Pairing a small protein with the edge of an acetyltransferase

The target is AaaT, an L-amino acid N-acetyltransferase from Gammaproteobacteria, an enzyme that transfers an acetyl group onto amino acids. The site considered here sets a mixed chemical problem. One part is a strand near the start of the chain, whose backbone can hydrogen-bond with a strand from a partner and whose side chains include acids. Beside it lie helices with small, polar and aromatic groups, and loops that add a positive charge. A binder has to satisfy backbone, charge and greasy surface at once. The partner is a minibinder of 74 residues.

Target sequence: MRGDLEIYATRSEDIDDFYAALSSVVNEGRFLLMSEPPSLEQVRAFILANIENNSAQYVARIDGRLVGWADIVPSQRSTMTHGARLGMGIVCGHRRQGIGSALLSTALSHAWQTGLKRIELEVFADNEVAIHLYKTNGFNIEGTKRFARYSDEHYQDIVQMAQYRI
Starting binder sequence: MKLTITKLDDDLVEANLEKDGKKFYVKVYRDKDEDGDDRAVIQIFNSDGTIYAVKYRKSFKSIKEKIRLWDKKQ

The predicted pose of the binder on its target:
Amino acid sequence: MRGDLEIYATRSEDIDDFYAALSSVVNEGRFLLMSEPPSLEQVRAFILANIENNSAQYVARIDGRLVGWADIVPSQRSTMTHGARLGMGIVCGHRRQGIGSALLSTALSHAWQTGLKRIELEVFADNEVAIHLYKTNGFNIEGTKRFARYSDEHYQDIVQMAQYRI
Amino acid sequence: MKLTITKLDDDLVEANLEKDGKKFYVKVYRDKDEDGDDRAVIQIFNSDGTIYAVKYRKSFKSIKEKIRLWDKKQ
């Protein structure tokens, strides 16, 4: 059962809903590298900085409920500002419905339009769905960090992916 | 709010939109969802070319007709 999907550039009014969505995905412990959600104040600062800098950040809503996000935040190192890191997530129960592809293509379009030349991400090696999504959207694997995360009595590898327009 | 159709094809509508003193470019195209059902994708662009919003709706025909009716009323 699907409602109407809307994707738009994140606004300050979205901060609380974004915090709830991010926290829910982080607390699943399966998809994001974070082990615990950031504070609301850290999330507020992150969103407001991205608004000020016109960095790519988008939310997805279905019938008014925030169900996903994508952000592409440039490096702050002076010799690396042509590059950016992608972060994204989809709330449980809304995955595999094309929402991730829609968020990613929208955020990428913005990022390229603002002049970025390289976009990179990290993803758990066992997250085959996300890796497929990224490959379909032009990302290539650049390397693997073996045994990079320990959780629930086992290790996970982290895959580094990137795409670029030089 | 003023909407002016600039292109109208079987599977595509393009328009200029002015709302609240701001100008947007609108592109509406026919798409399929993951179940293979018809849908409209409504892309709304800021004047600088970045995406203001993307909306997904169940019927391209329905959205195309709404846009045609809106244009005629102006």

In the starting model, binder strand 5 lies along target residues D4 to Y8. V54 and Y56 of the binder exchange backbone hydrogen bonds with I7 and L5 of the target, K55 rests on E6, and R57 forms a salt bridge with D4. Ahead of the strand, the binder's I51 sits on Y58 and T106, while T50 lies against H110 and Q113. On another loop, binder E34 and D35 pair with the target's R2. All of these structures, and every outcome below, are computed; none has been measured at the bench. Each trial makes one substitution in the parent, meaning the best-scoring design so far.

Trial 1 is K55E, in the middle of binder strand 5. Predicted binding is far weaker, and the parent is kept. In the parent, K55 lies against the target's E6; with glutamate there, the model no longer settles on a reliable placement for the complex. A likely reason is charge: the substitution sets one acid beside another.

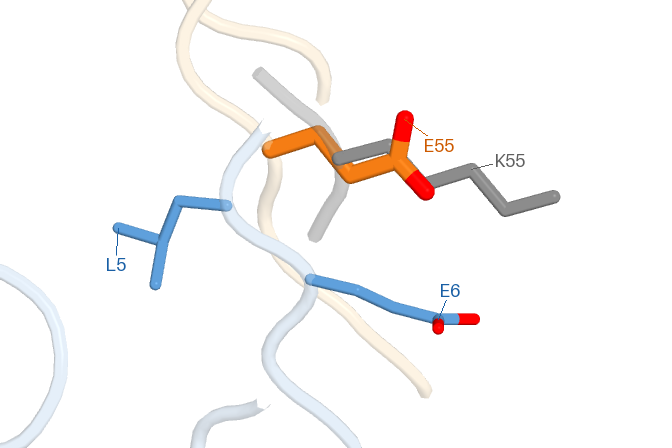
K55E on the binder, with the old side chain in gray, the new one in orange and target residues L5 and E6 in blue. Each close-up shows one of several predicted models, with close polar atoms joined by dashes; the text goes by what most predictions agree on, which may be fewer bonds.

Trial 2 is D33Y, on strand 3 at the margin of the interface. It scores level with the parent, which stays in place. D33 makes only marginal contact with the target's R2, and Y33 has no lasting contact at all. Around it, the side chain of R57 gains a hydrogen bond to the backbone of L5, while E34 loses its packing on Q97 and its hydrogen bond to the backbone of G98. These gains and losses may roughly cancel.

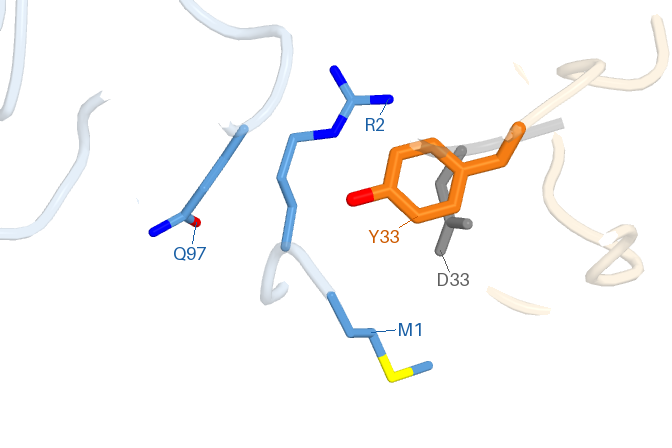
D33Y on the binder, shown with target residues M1, R2 and Q97.

Trial 3 is Y52F, at the start of strand 5. The calculation sees no real difference, so the parent is unchanged. The substitution removes only a hydroxyl group. Y52 grazes Y8 and A9 of the target; F52 is modelled with a backbone hydrogen bond to A9, which any residue but proline could in principle make. The hydroxyl probably contributes little here.

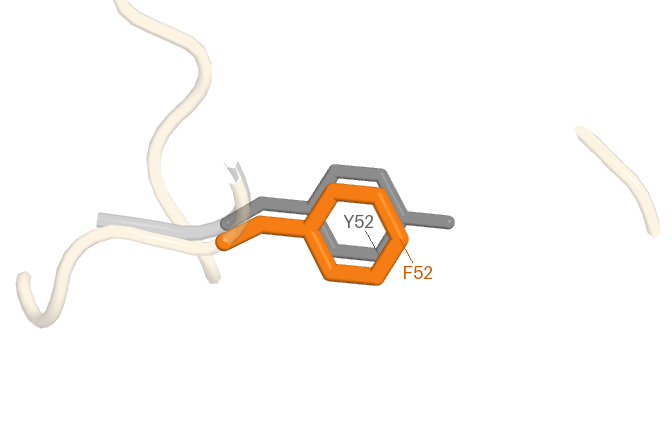
Y52F on the binder, where no target residue is close enough to be drawn.

Trial 4 is T50S, in the loop before strand 5. Predicted binding is again about equal, and the parent stays. Serine lacks threonine's methyl group, and the packing on H110 and Q113 shrinks to a slight touch on Q113. Next door, I51 loses both its backbone hydrogen bond to Y58 and its packing on that residue, while R57 gains a hydrogen bond to the backbone of L5. So much lost contact would suggest a penalty; the contacts do not explain why none is predicted.

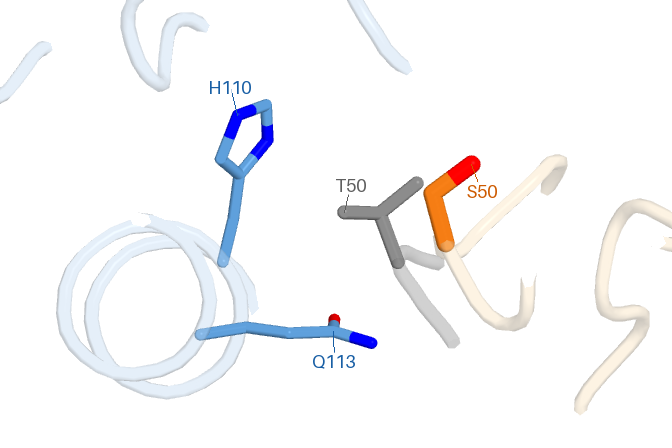
T50S on the binder, shown with target residues H110 and Q113.

Trial 5 is Y56L, near the end of strand 5. The calculation disfavors it, and the parent is retained. Y56 combines a backbone hydrogen bond to L5 with packing on L5 and A102. With leucine, no dependable pose emerges. Leucine is greasy but smaller than tyrosine and has no aromatic ring, so it may cover this patch less well.

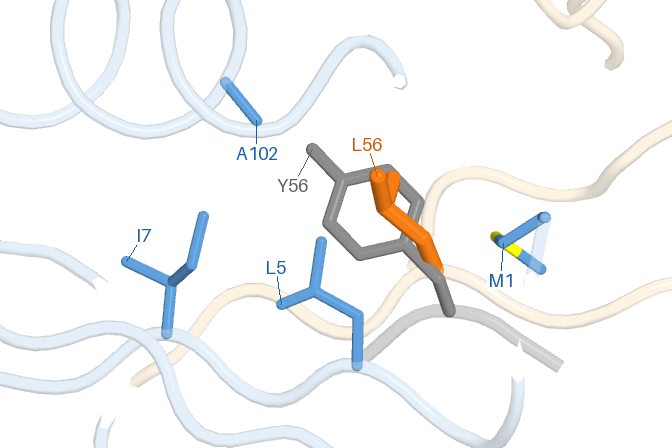
Y56L on the binder, shown with target residues M1, L5, I7 and A102.

Trial 6 is D33A, which returns to the margin of strand 3. It neither boosts nor diminishes predicted binding to any clear degree, and the parent stands. The faint contact with R2 disappears. E34 again gives up Q97 and the backbone of G98, while R57 gains a hydrogen bond to the backbone of L5 and a salt bridge with E6. As with tyrosine at this position, the aspartate's marginal contact seems to be dispensable.

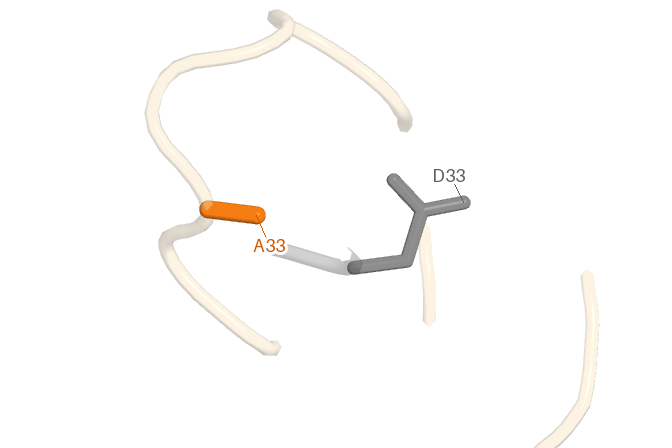
D33A, with the old binder laid onto the new pose and no target residue close enough to be drawn.

Trial 7 is V28A, also on strand 3 but away from the target. It is predicted to boost binding, and it becomes the new parent. Neither valine nor alanine touches the target in a lasting way, and the one recorded change is a loss: E34 no longer hydrogen-bonds to the backbone of G98. The contacts therefore do not account for the gain. An effect within the binder itself is possible, but nothing here shows it.

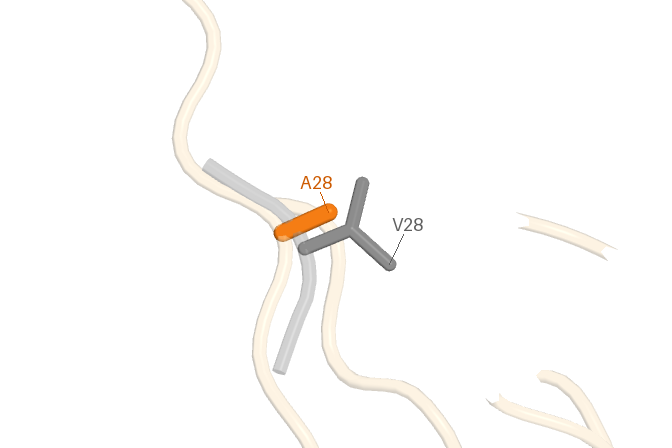
V28A on the binder, where no target residue is close enough to be drawn.

Trial 8 is R39L, on strand 4. It scores the same as the parent within the resolution of the calculation, and is not carried forward. R39 only brushes the target's M1, and L39 does not hold even that contact. The arginine's charge has no recorded partner on the target, which fits the small effect of removing it.

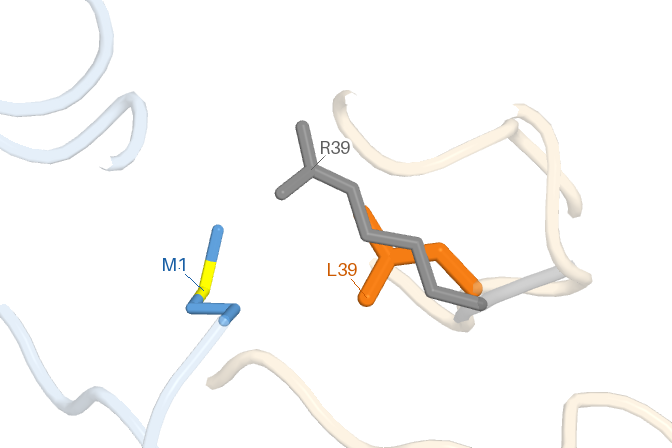
R39L on the binder, shown with target residue M1.

Trial 9 is I51D, in the loop leading into strand 5. Predicted binding collapses, and the parent remains. I51 packs on Y58 and T106 and makes a backbone hydrogen bond to Y58; with aspartate, the model finds no trustworthy arrangement. The probable cause is the exchange of a greasy side chain for a charged one where the parent relies on packing.

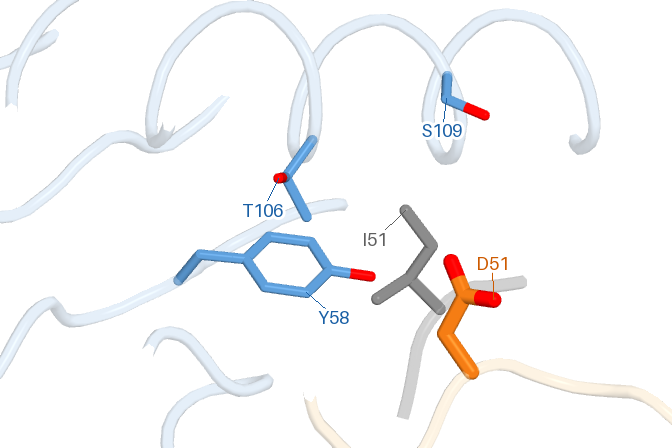
I51D on the binder, shown with target residues Y58, T106 and S109.

Trial 10 is V54N, in strand 5. It scores below the parent and is dropped, even though it adds contacts. N54 keeps the backbone hydrogen bond with I7 and gains one to T106, Y56 now packs on I7, and R57 reaches the backbone of L5. Against that, D48 loses its backbone hydrogen bond to Q113, and T50 comes away from H110 and Q113. Asparagine is also more polar than valine, which may be a cost at this position.

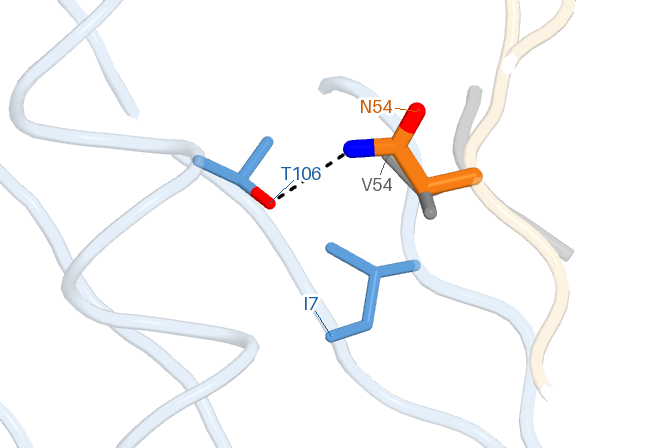
V54N on the binder, shown with target residues I7 and T106.

Trial 11 is I51N, which puts an uncharged polar group where the isoleucine sits. The calculation disfavors it strongly, and the parent holds. The contacts with Y58 and T106 are gone, leaving a faint one with S109, and the neighboring contacts of D48 and T50 with the target helix vanish too. Since N51 carries no charge, polarity alone may be enough to spoil this position.

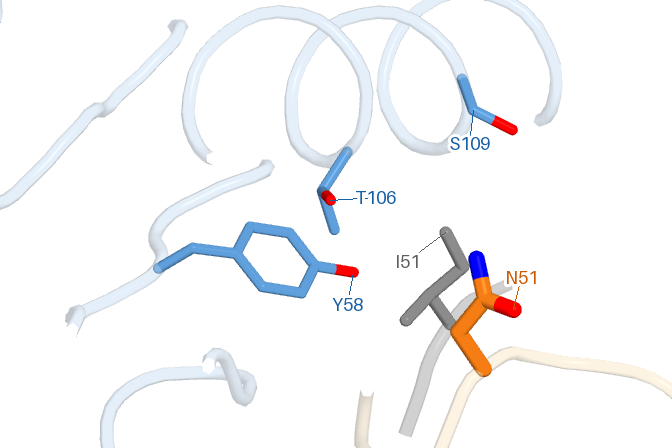
I51N on the binder, shown with target residues Y58, T106 and S109.

Trial 12 is K55L, back in the middle of strand 5. Predicted binding is stronger, and this design, carrying V28A and K55L, becomes the parent. L55 still packs on E6. R57 now packs on E6 as well and forms a salt bridge with it, and D48 gains a hydrogen bond to N54 of the target. Leucine gives up the lysine's positive charge without placing a negative one near E6, and R57 may supply the pairing instead.

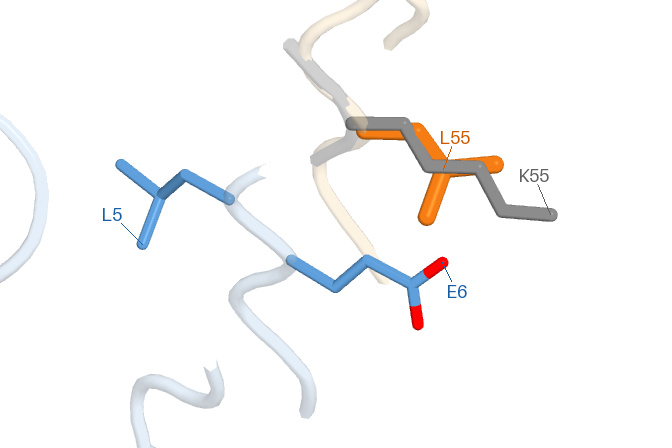
K55L on the binder, shown with target residues L5 and E6.

Trial 13 is V54T, a swap between side chains of similar size. It is predicted to diminish binding, and the parent is kept. The backbone hydrogen bond with I7 survives, and contacts appear elsewhere: E34 with R2, Y56 with I7 and K58 with M1. The contact list thus gives no reason for the loss. Threonine's hydroxyl makes it more polar than valine, as asparagine is, and that may be what counts.

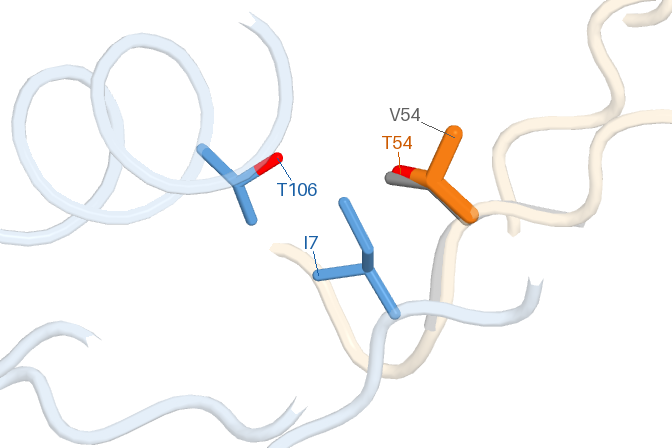
V54T on the binder, shown with target residues I7 and T106.

Trial 14 is R39G, on strand 4. It scores far below the parent, which stays. R39 has only its slight touch on M1 to lose, yet the model can no longer place the complex reliably. Leucine was tolerated here, so the missing charge is an unlikely cause. Glycine has no side chain and is more flexible, which may disturb the strand itself.

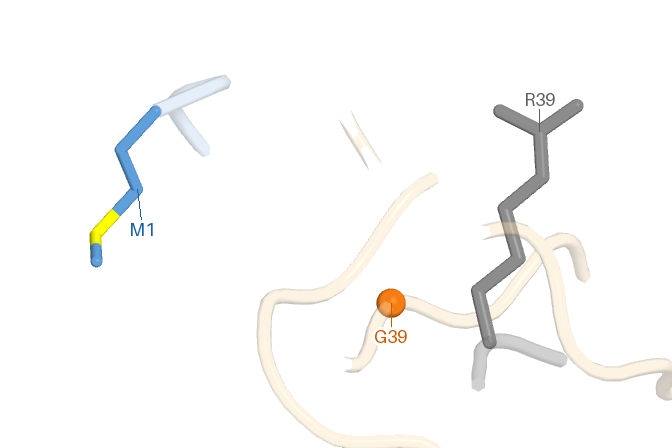
R39G on the binder, shown with target residue M1.

Trial 15 is Y56H, which keeps an aromatic ring but a smaller and more polar one. Predicted binding is much weaker, and the parent is retained. H56 still packs on L5 and keeps the backbone hydrogen bond with it, but loses A102. Other contacts go as well: D48 with N54, Y52 with the backbone of A9, and A53 with Y8. Tyrosine's greater size may be what histidine fails to replace.

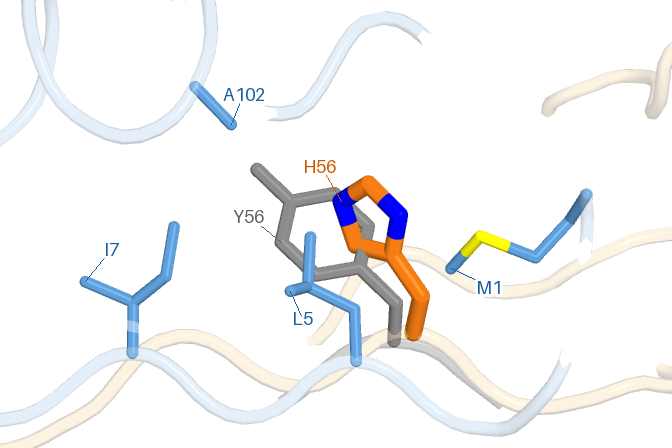
Y56H on the binder, shown with target residues M1, L5, I7 and A102.

Trial 16 is D48N, in the loop before strand 5. It is favored by the calculation and becomes the parent, joining V28A and K55L. The side chain's hydrogen bond to N54 is lost, while the backbone hydrogen bond to Q113 remains. Elsewhere, L55 now also packs on Y8, and K58 packs on M1. The aspartate had no positive partner on the target, so removing its charge may cost little; those new contacts may help.

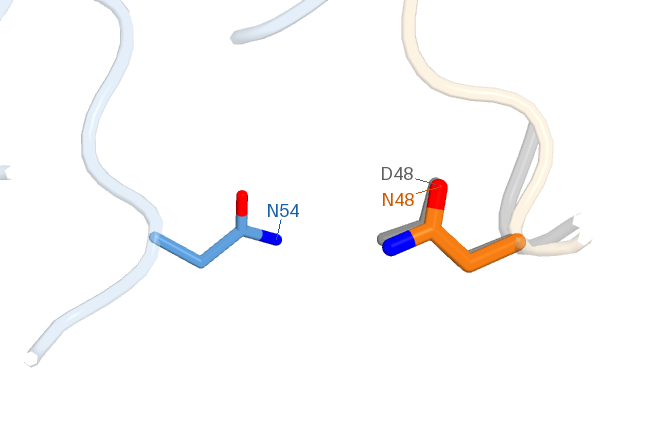
D48N on the binder, shown with target residue N54.

Trial 17 is K61D, on the binder's helix. Predicted binding is essentially unchanged, and the substitution is not adopted. Neither side chain has a lasting contact with the target, so even a full reversal of charge has little to act on.

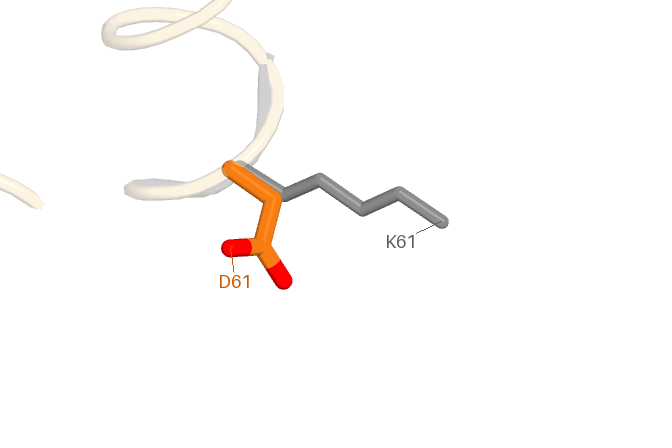
K61D on the binder, where no target residue is close enough to be drawn.

The best design overall is therefore the one reached with D48N, which carries V28A, K55L and D48N. Its predicted binding is far stronger than that of the starting design, and its modelled interface is well defined.

Best binder sequence: MKLTITKLDDDLVEANLEKDGKKFYVKAYRDKDEDGDDRAVIQIFNSNGTIYAVLYRKSFKSIKEKIRLWDKKQ

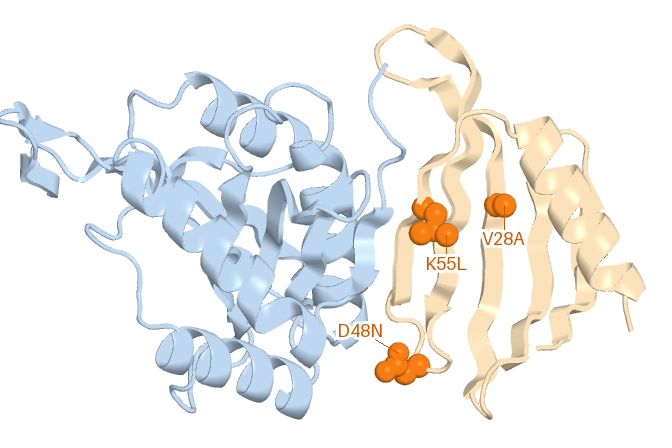
The whole complex, with the target in pale blue, the binder in pale orange and the side chains that differ from the start (V28A, K55L and D48N) as orange spheres.

What the predictions favor for this target is a binder strand laid along L5 to A9, with its side chains matched to what each one meets. Position 51 calls for a greasy side chain against Y58 and T106; both polar replacements are heavily penalized. Position 54 favors valine over asparagine or threonine, even when the backbone hydrogen bond with I7 survives. Position 56 favors tyrosine, which spans L5 and A102; leucine and histidine both fall short. At position 55, beside E6, leucine outscores lysine and glutamate does badly, so a negative charge is the thing to avoid. Arginine at 57 was never varied, but its modelled salt bridges with D4 and E6 suit that acidic stretch. At 48, asparagine is preferred to aspartate.

Other positions are more forgiving. Serine at 50, phenylalanine at 52 and either replacement at 33 change little, as does aspartate at 61. Position 39 accepts leucine but not glycine, a reminder that a residue with hardly any contact can still matter. The gain from alanine at 28 remains unexplained, and is better treated as an observation about this model than as a rule.